The target is a PCI domain-containing protein.

Target sequence: MDISEFNEHLIAIRELMIQEKYSDALVTIDMLKELDKKGDNDFSYNLMHQLYQLDSNCRSAFHQQIILKIINDKFDKKQSINFTELSQILRENDKLKIDDEVLKKEVELLILRNLLKCKIEGNQIIFLT

Starting binder sequence: GRKRVKLKAVFVLEGDVSDDGKYAEFHVVVQVIVVDEDGNETKKFVHFNFVLPVDQEEQLPKEVKQTVELVIKSFANQ

The two are predicted to dock like this:
């Protein structure tokens, strides 16, 4: 894969992220990361740095999108939920394995973004009404 | 842009280190207040992540400052 093709993929990833199609963008991101691992391509620092930036942003956005949907759809009348419950639902319904520490971080980011009205206390998310 | 933008807060959370140990991840949330022509205030929020080489984490304040300036400019021109 040459530099021009790599850049076309970066553009496509950005366009998918703008459309909030994070799962589709991650497919391309993961493909490019695997090509770099093989070592058959000499991608510059600049290209790989852009890819890692997109990977981090896309993965966070994907996690936050799914977490927000689950909370709004399945827990809209509860006063609190446990991170273990949330983690299990993510694995079962979305086939998404997220470490509990990462999950807490993503929920904290949603709170800071004012997309969730809650606080974190220990292993629980307590909704504020 | 005819809107005034006030910076409310910037939060930086440490993320993970990459599998190869070469890059550190930082989560940033910028909170602003956008004041329209009528004086109405609306809170806006932007989340973005920075990935920096572990030996260049000192660049983070510069990267954040540059992004905050772009965020403010973007909301002012809406």
């Amino acid at each position: 894969m040459d530099i021009s093709e790599f850049n076309e993929h970066l553009i496509a990833i950005r366009e998918l992220m703008i459309q909030e199609k994070y799962s589709d963008a991650l497919v391309t991101i993961d493909m490019l990361k695997e090509l770099d691992k093989k070592g058959d391509n000499d991608f510059s620092y600049n290209l790989m740095h852009q890819l890692y930036q997109l990977d981090s942003n896309c993965r966070s956005a994907f996690h936050q999108q799914i977490i927000l949907k689950i909370i709004n759809d399945k827990f809209d009348k509860k006063q609190s939920i446990n991170f273990t419950e949330l983690s299990q639902i993510l694995r079962e319904n979305d086939k998404l394995k997220i470490d509990d520490e990462v999950l807490k971080k993503e929920v904290e980011l949603l709170i800071l973004r004012n997309l969730l009205k809650c606080k974190i206390e220990g292993n629980q998310i307590i909704f504020l009404t | 842009g005819r809107k005034r933008v006030k910076l409310k807060a910037v939060f930086v959370l440490e993320g993970d280190v990459s599998d190869d140990g070469k890059y550190a991840e930082f989560h940033v949330v910028v909170q602003v207040i956008v004041v329209d022509e009528d004086g109405n205030e609306t809170k806006k929020f932007v989340h973005f992540n920075f990935v920096l080489p572990v030996d260049q984490e000192e660049q983070l304040p510069k990267e954040v400052k540059q992004t905050v300036e772009l965020v403010i400019k973007s909301f002012a021109n809406q």

All structures and binding changes described here are computed predictions, not laboratory measurements.

## Variant 1: positions 23 and 50

Changing the binder's tyrosine 23 to phenylalanine and phenylalanine 50 to isoleucine likely favors complex formation. On the second strand, Tyr23 rests against target Tyr45 and Tyr52, while Phe23 also reaches Met48 and His49. This largely nonpolar patch may prefer a ring without a hydroxyl. Position 50, on the third strand, only grazes target Gln53 with either side chain, and binder Ser18 and Asp20 gain contact with target Tyr52. The edits are not tested separately, and both enter the running best.

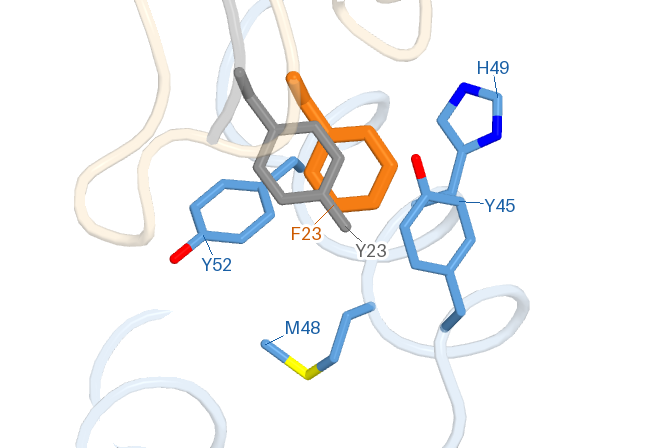
Tyrosine 23 to phenylalanine, with the old side chain gray, the new one orange, and target Tyr45, Met48, His49 and Tyr52 blue. Each close-up shows one of several predicted models, with close polar atoms joined by dashes; some don't hold up in repeat predictions, and the text doesn't count them.

## Variant 2: positions 11 and 51

The variant with phenylalanine 11 to tyrosine and valine 51 to tyrosine, modelled with the target, is seemingly a much weaker binder. Position 11, on the first strand, still meets target Leu112. Position 51 keeps its backbone hydrogen bonds to target His49 and Gln53, but its packing moves from Gln53 to Ser56. Binder Phe23 loses target Met48, suggesting that the added bulk disturbs the fit nearby.

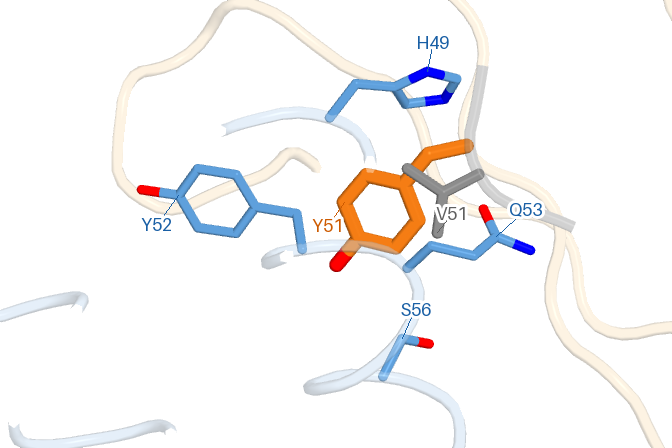
Valine 51 to tyrosine, with target His49, Tyr52, Gln53 and Ser56.

## Variant 3: positions 15 and 19

With glycine 15 to glutamate and aspartate 19 to glutamine installed, the binder is predicted to be far inferior. Gly15 brushes target Lys105, and the loop residue Asp19 brushes target Lys33 and Tyr52, but neither replacement holds a lasting contact. Binder Ser18 and Asp20 also leave target Tyr52, so the cost may come from an unsettled loop.

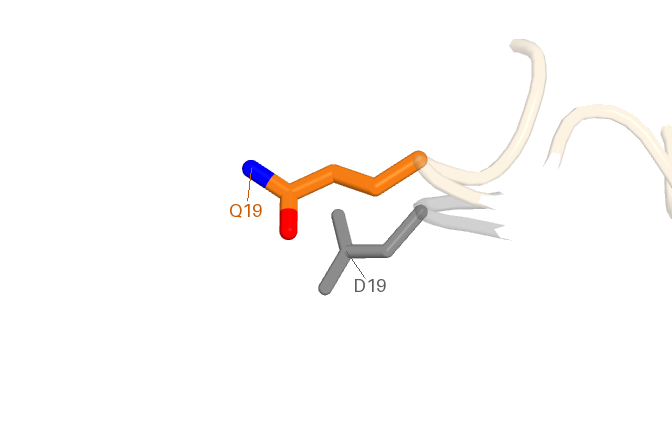
Aspartate 19 to glutamine, with the old binder laid onto the new pose and no target residue near enough to draw.

## Variant 4: positions 25 and 52

Given glutamate 25 to histidine and leucine 52 to phenylalanine, the binder is expected to bind much less readily. His25 keeps the glutamate's hydrogen bond and packing with target Ser56, though it drops the negative charge. Phe52 loses the leucine's faint contact with target His49, and binder Phe23 loses target Met48. These small changes do not fully explain so large a decline.

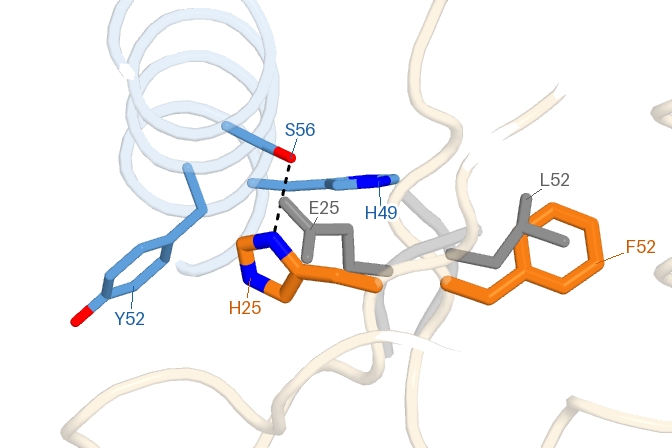
Glutamate 25 to histidine and leucine 52 to phenylalanine, with target His49, Tyr52 and Ser56.

## Variant 5: positions 19 and 29

With aspartate 19 to methionine and valine 29 to tryptophan, the predicted affinity comes out far behind the running best. Met19 settles against target Tyr52, which the aspartate only skims. Val29, on the second strand, lies against target Leu112 and Arg113, whereas Trp29 meets Val102 and Lys105 in a shifted pose. Binder Phe11 loses target Leu112 as well. Tryptophan is probably too large for the valine's site.

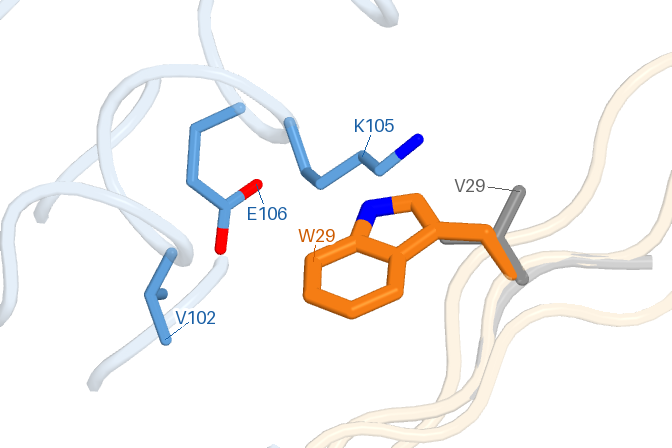
Valine 29 to tryptophan, with the old binder laid onto the new pose, beside target Val102, Lys105 and Glu106.

## Variant 6: positions 13, 15 and 31

Once leucine 13 goes to lysine, glycine 15 to alanine and glutamine 31 to asparagine, the binder is predicted to grip far more loosely than the running best. Lys13 trades packing against target Glu108 and Leu109 for a salt bridge to Glu108. Ala15, like the glycine, hardly reaches target Lys105. The shorter Asn31 loses the glutamine's hydrogen bond to the backbone of target Leu112. The new charge pair apparently cannot repay these losses.

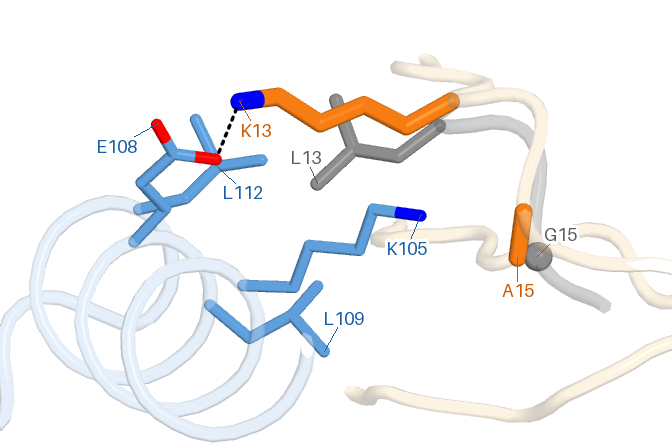
Leucine 13 to lysine and glycine 15 to alanine, with target Lys105, Glu108, Leu109 and Leu112.

## Variant 7: positions 14 and 25

Changing glutamate 14 to aspartate and glutamate 25 to arginine likely disfavors complex formation strongly. Position 14 loses its backbone hydrogen bond to target Lys105. Arg25 still touches target Ser56 but no longer hydrogen bonds to it, and binder Gln31 loses its bond to target Leu112. Losses this widely spread suggest a poorer fit across the sheet.

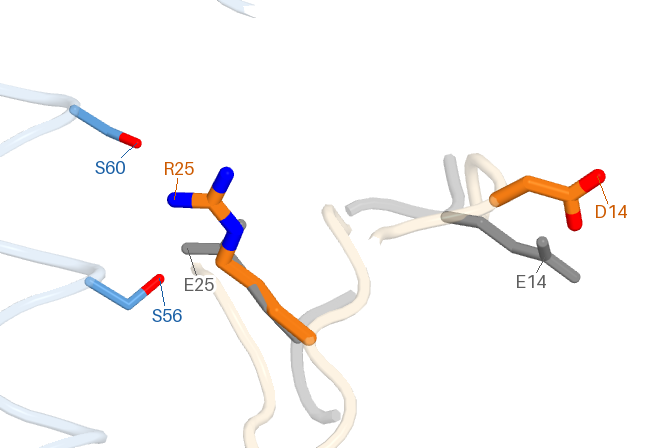
Glutamate 25 to arginine and glutamate 14 to aspartate, with target Ser56 and Ser60.

## Variant 8: positions 18, 23 and 57

Modelled in complex, the variant with serine 18 to aspartate, phenylalanine 23 to tyrosine and glutamate 57 to isoleucine is seemingly a weaker binder. Asp18 gives up the serine's contact with target Tyr52. Tyr23 keeps target Tyr52 but loses Tyr45, Met48 and His49, consistent with the preference for phenylalanine inferred earlier. Position 57, in the binder's helix, has no stable target contact before or after.

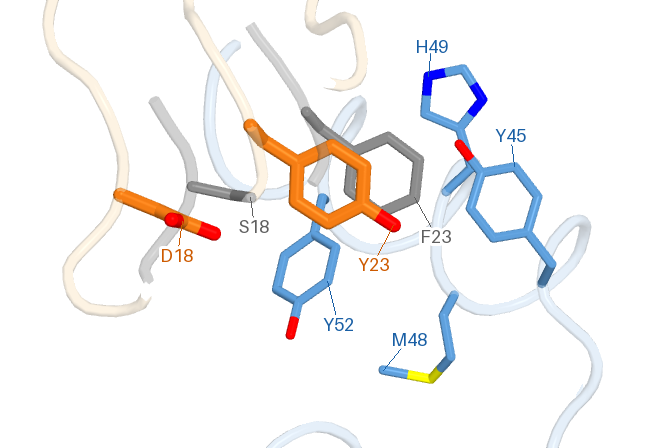
Phenylalanine 23 to tyrosine and serine 18 to aspartate, with target Tyr45, Met48, His49 and Tyr52.

## Variant 9: positions 25 and 50

With glutamate 25 to aspartate and isoleucine 50 to methionine installed, the binder is predicted to be about equivalent. Asp25 preserves the negative charge, along with the hydrogen bond and packing at target Ser56. Met50 stays as marginal to target Gln53 as the isoleucine. Both positions seem to accept similar chemistry, but neither edit is carried forward.

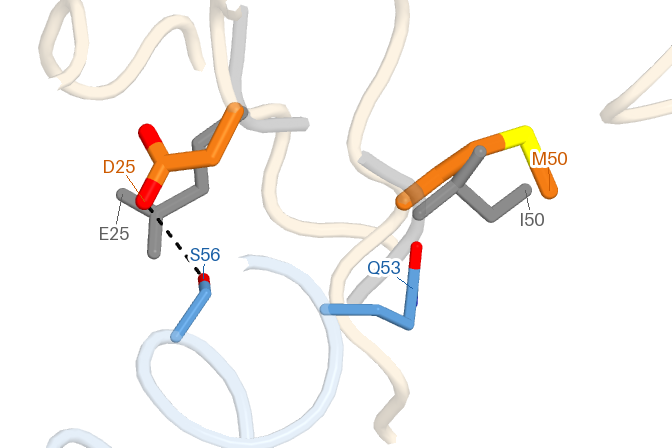
Glutamate 25 to aspartate and isoleucine 50 to methionine, with target Gln53 and Ser56.

## Variant 10: positions 20 and 45

Carrying aspartate 20 to asparagine and phenylalanine 45 to alanine, the binder is expected to bind more readily. In the loop, Asn20 keeps the contact with target Tyr52 while removing a negative charge near target Asp36, which may relieve repulsion. On the third strand, Ala45 still meets target Arg113 but gives up Asn114, so the large ring appears dispensable. Both edits join the running best.

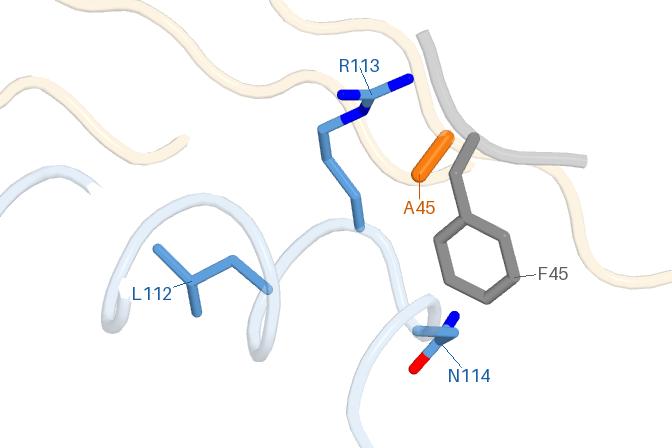
Phenylalanine 45 to alanine, with target Leu112, Arg113 and Asn114.

## Variant 11: positions 11, 23 and 25

With phenylalanine 11 to valine, phenylalanine 23 to valine and glutamate 25 to tyrosine, the computed affinity falls far behind the running best. Val11 still touches target Leu112, but Val23 loses the whole patch of target Tyr45, Met48, His49 and Tyr52, probably because it is too short. Tyr25 lacks the hydrogen bond to target Ser56, and binder Ser18 and Asn20 come away from target Tyr52.

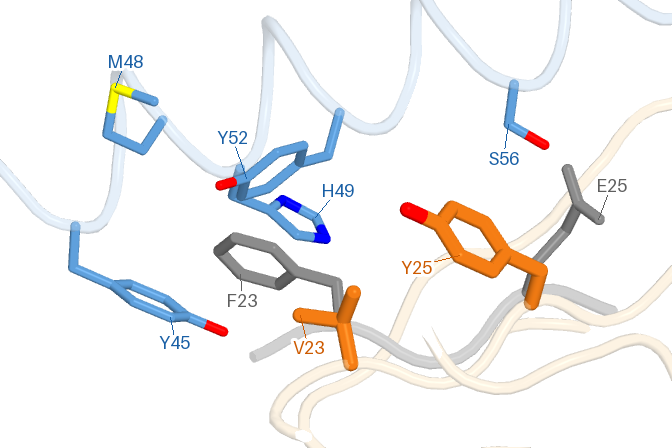
Phenylalanine 23 to valine and glutamate 25 to tyrosine, with target Tyr45, Met48, His49, Tyr52 and Ser56.

## Variant 12: positions 13 and 29

Once leucine 13 goes to aspartate and valine 29 to leucine, the binder is predicted to grip about as tightly as the running best. Asp13 replaces the leucine's now glancing contacts with a salt bridge to target Lys105, but sits near the like charge of target Glu108. Leu29 adds target Leu109 and Arg113 to its contact with Leu112, while binder Glu14 loses its backbone bond to target Lys105. Gains and losses may cancel, and neither edit is kept.

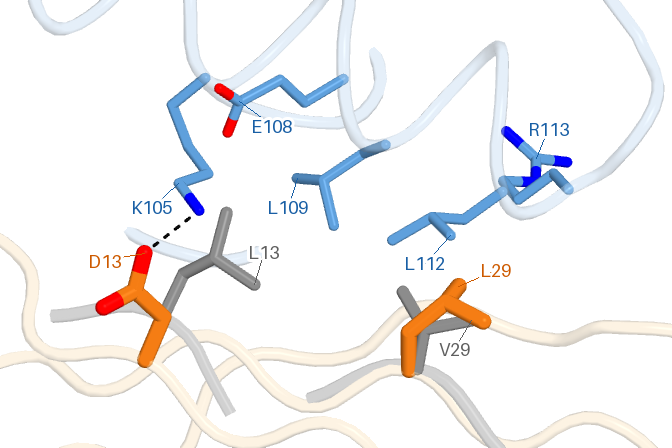
Valine 29 to leucine and leucine 13 to aspartate, with target Lys105, Glu108, Leu109, Leu112 and Arg113.

## Variant 13: positions 11, 20 and 47

Changing phenylalanine 11 to lysine, asparagine 20 to aspartate and histidine 47 to glutamine likely leaves complex formation about the same. Lys11 keeps the contact with target Leu112. On the third strand, Gln47 retains the histidine's packing and its hydrogen bond to target Gln64, and adds one to target Ser60. Asp20 loses target Tyr52 and restores the like charge near target Asp36, possibly offsetting that gain. The running best is unchanged.

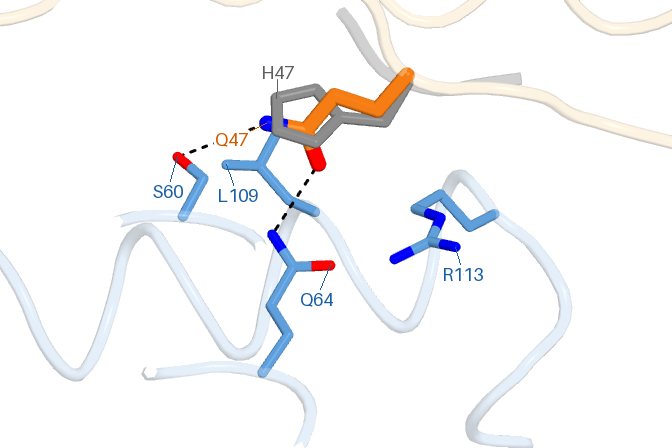
Histidine 47 to glutamine, with target Ser60, Gln64, Leu109 and Arg113.

## Variant 14: positions 13, 16 and 47

The variant with leucine 13 to glutamine, aspartate 16 to tyrosine and histidine 47 to glutamine is, as modelled, a stronger binder. Where Leu13 only skims the surface, Gln13 lies against target Lys105 and Leu109 and hydrogen bonds to Glu108 and the Lys105 backbone. A neutral amide may suit this site between opposite charges. Tyr16 covers target Val102 and Lys105, whereas Asp16 scarcely reaches Val102. Gln47 again bonds to target Ser60 and Gln64. The credit cannot be divided, and all three edits join the running best.

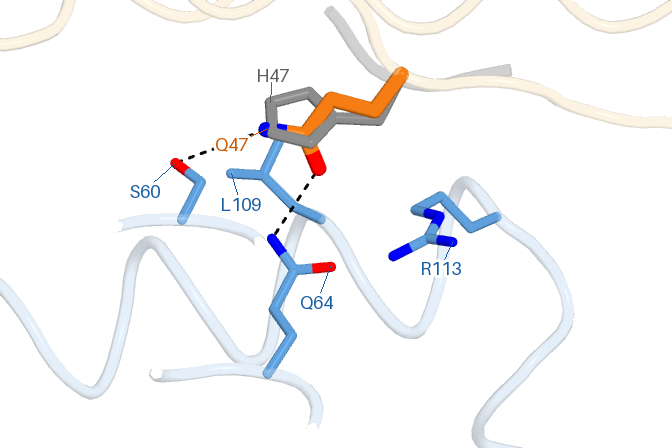
Histidine 47 to glutamine, beside target Ser60, Gln64, Leu109 and Arg113.

## Variant 15: positions 18 and 25

With serine 18 to glutamate and glutamate 25 to isoleucine installed, the binder is predicted to be inferior. Glu18 still rests against target Tyr52. Ile25 removes a like charge near target Asp55, but its side chain cannot hydrogen bond to target Ser56. Binder Tyr16 also loses target Val102 and Lys105. These losses seem to outweigh any relief of repulsion.

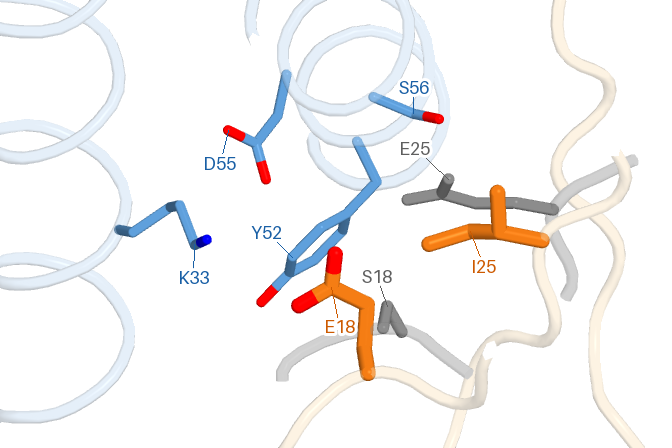
Glutamate 25 to isoleucine and serine 18 to glutamate, with target Lys33, Tyr52, Asp55 and Ser56.

## Variant 16: positions 14 and 49

Given glutamate 14 to aspartate and asparagine 49 to glutamine, the binder is expected to bind less readily. Asp14 keeps the backbone bond to target Lys105 this time. On the third strand, Asn49 hydrogen bonds to target Gln53, Ser56, Asn57 and Ser60, and of these bonds Gln49 retains only the one to Gln53. Binder Glu25 also loses its bond to target Ser56. An extra methylene probably misaligns this polar network.

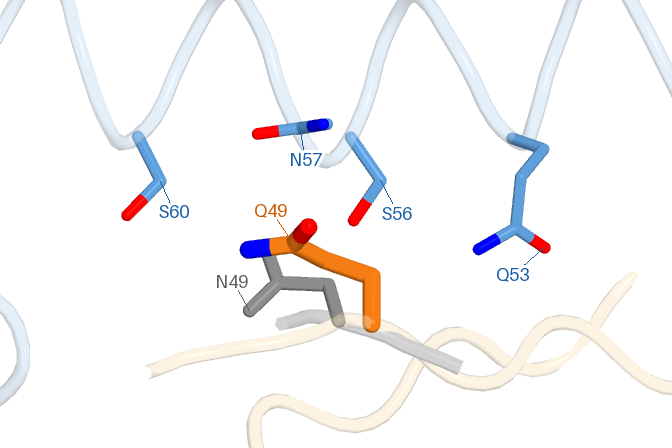
Asparagine 49 to glutamine, with target Gln53, Ser56, Asn57 and Ser60.

## Variant 17: positions 29 and 53

With valine 29 to glycine and proline 53 to leucine, the predicted affinity comes out far behind the running best. Gly29 has no side chain to replace the valine's packing against target Leu112 and Arg113, and glycine may also loosen the strand. Leu53 keeps the proline's contact with target Tyr45, but binder Lys22 loses that residue, and binder Gln47 loses target Arg113.

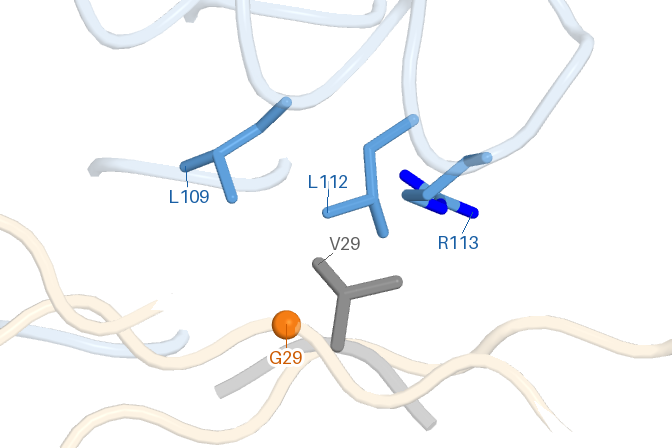
Valine 29 to glycine, with target Leu109, Leu112 and Arg113.

## The overall best

Variant 14 is the overall best, predicted to bind far better than the start and with a confidently modelled interface. It combines the edits of variants 1, 10 and 14, giving the binder Gln13, Tyr16, Asn20, Phe23, Ala45, Gln47 and Ile50.

Final binder sequence: GRKRVKLKAVFVQEGYVSDNGKFAEFHVVVQVIVVDEDGNETKKAVQFNIVLPVDQEEQLPKEVKQTVELVIKSFANQ

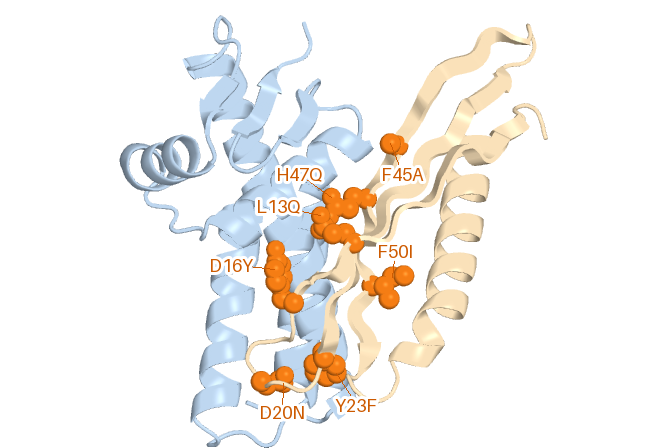
The whole final complex, with the target pale blue, the binder pale orange, and side chains that differ from the start as orange spheres.

## What this target wants

The predictions favor three binder strands laid across the target's helices, with two packing patches flanking a polar center. Because every variant combines edits, the preferences at single positions are inferences.

At one patch, they favor binder Phe23 against target Tyr45, Met48, His49 and Tyr52, with the neighboring loop also touching Tyr52 and a neutral Asn20 near target Asp36. At the other, they favor valine or leucine at binder position 29 against target Leu112 and Arg113, with Gln31 reaching the target backbone. Binder Gln13 and Tyr16 extend this patch around target Lys105, while alanine suffices at binder position 45.

In the center, they favor an acidic hydrogen-bonding residue at binder position 25, together with Asn49 and Gln47, to engage target Ser56, Asn57, Ser60 and Gln64. Binder Val51 adds packing and backbone hydrogen bonds alongside.

The predictions argue against binders with tyrosine or valine at 23, tryptophan or glycine at 29, tyrosine at 51, a longer amide at 49, a shorter one at 31, or histidine, arginine, tyrosine or isoleucine at 25.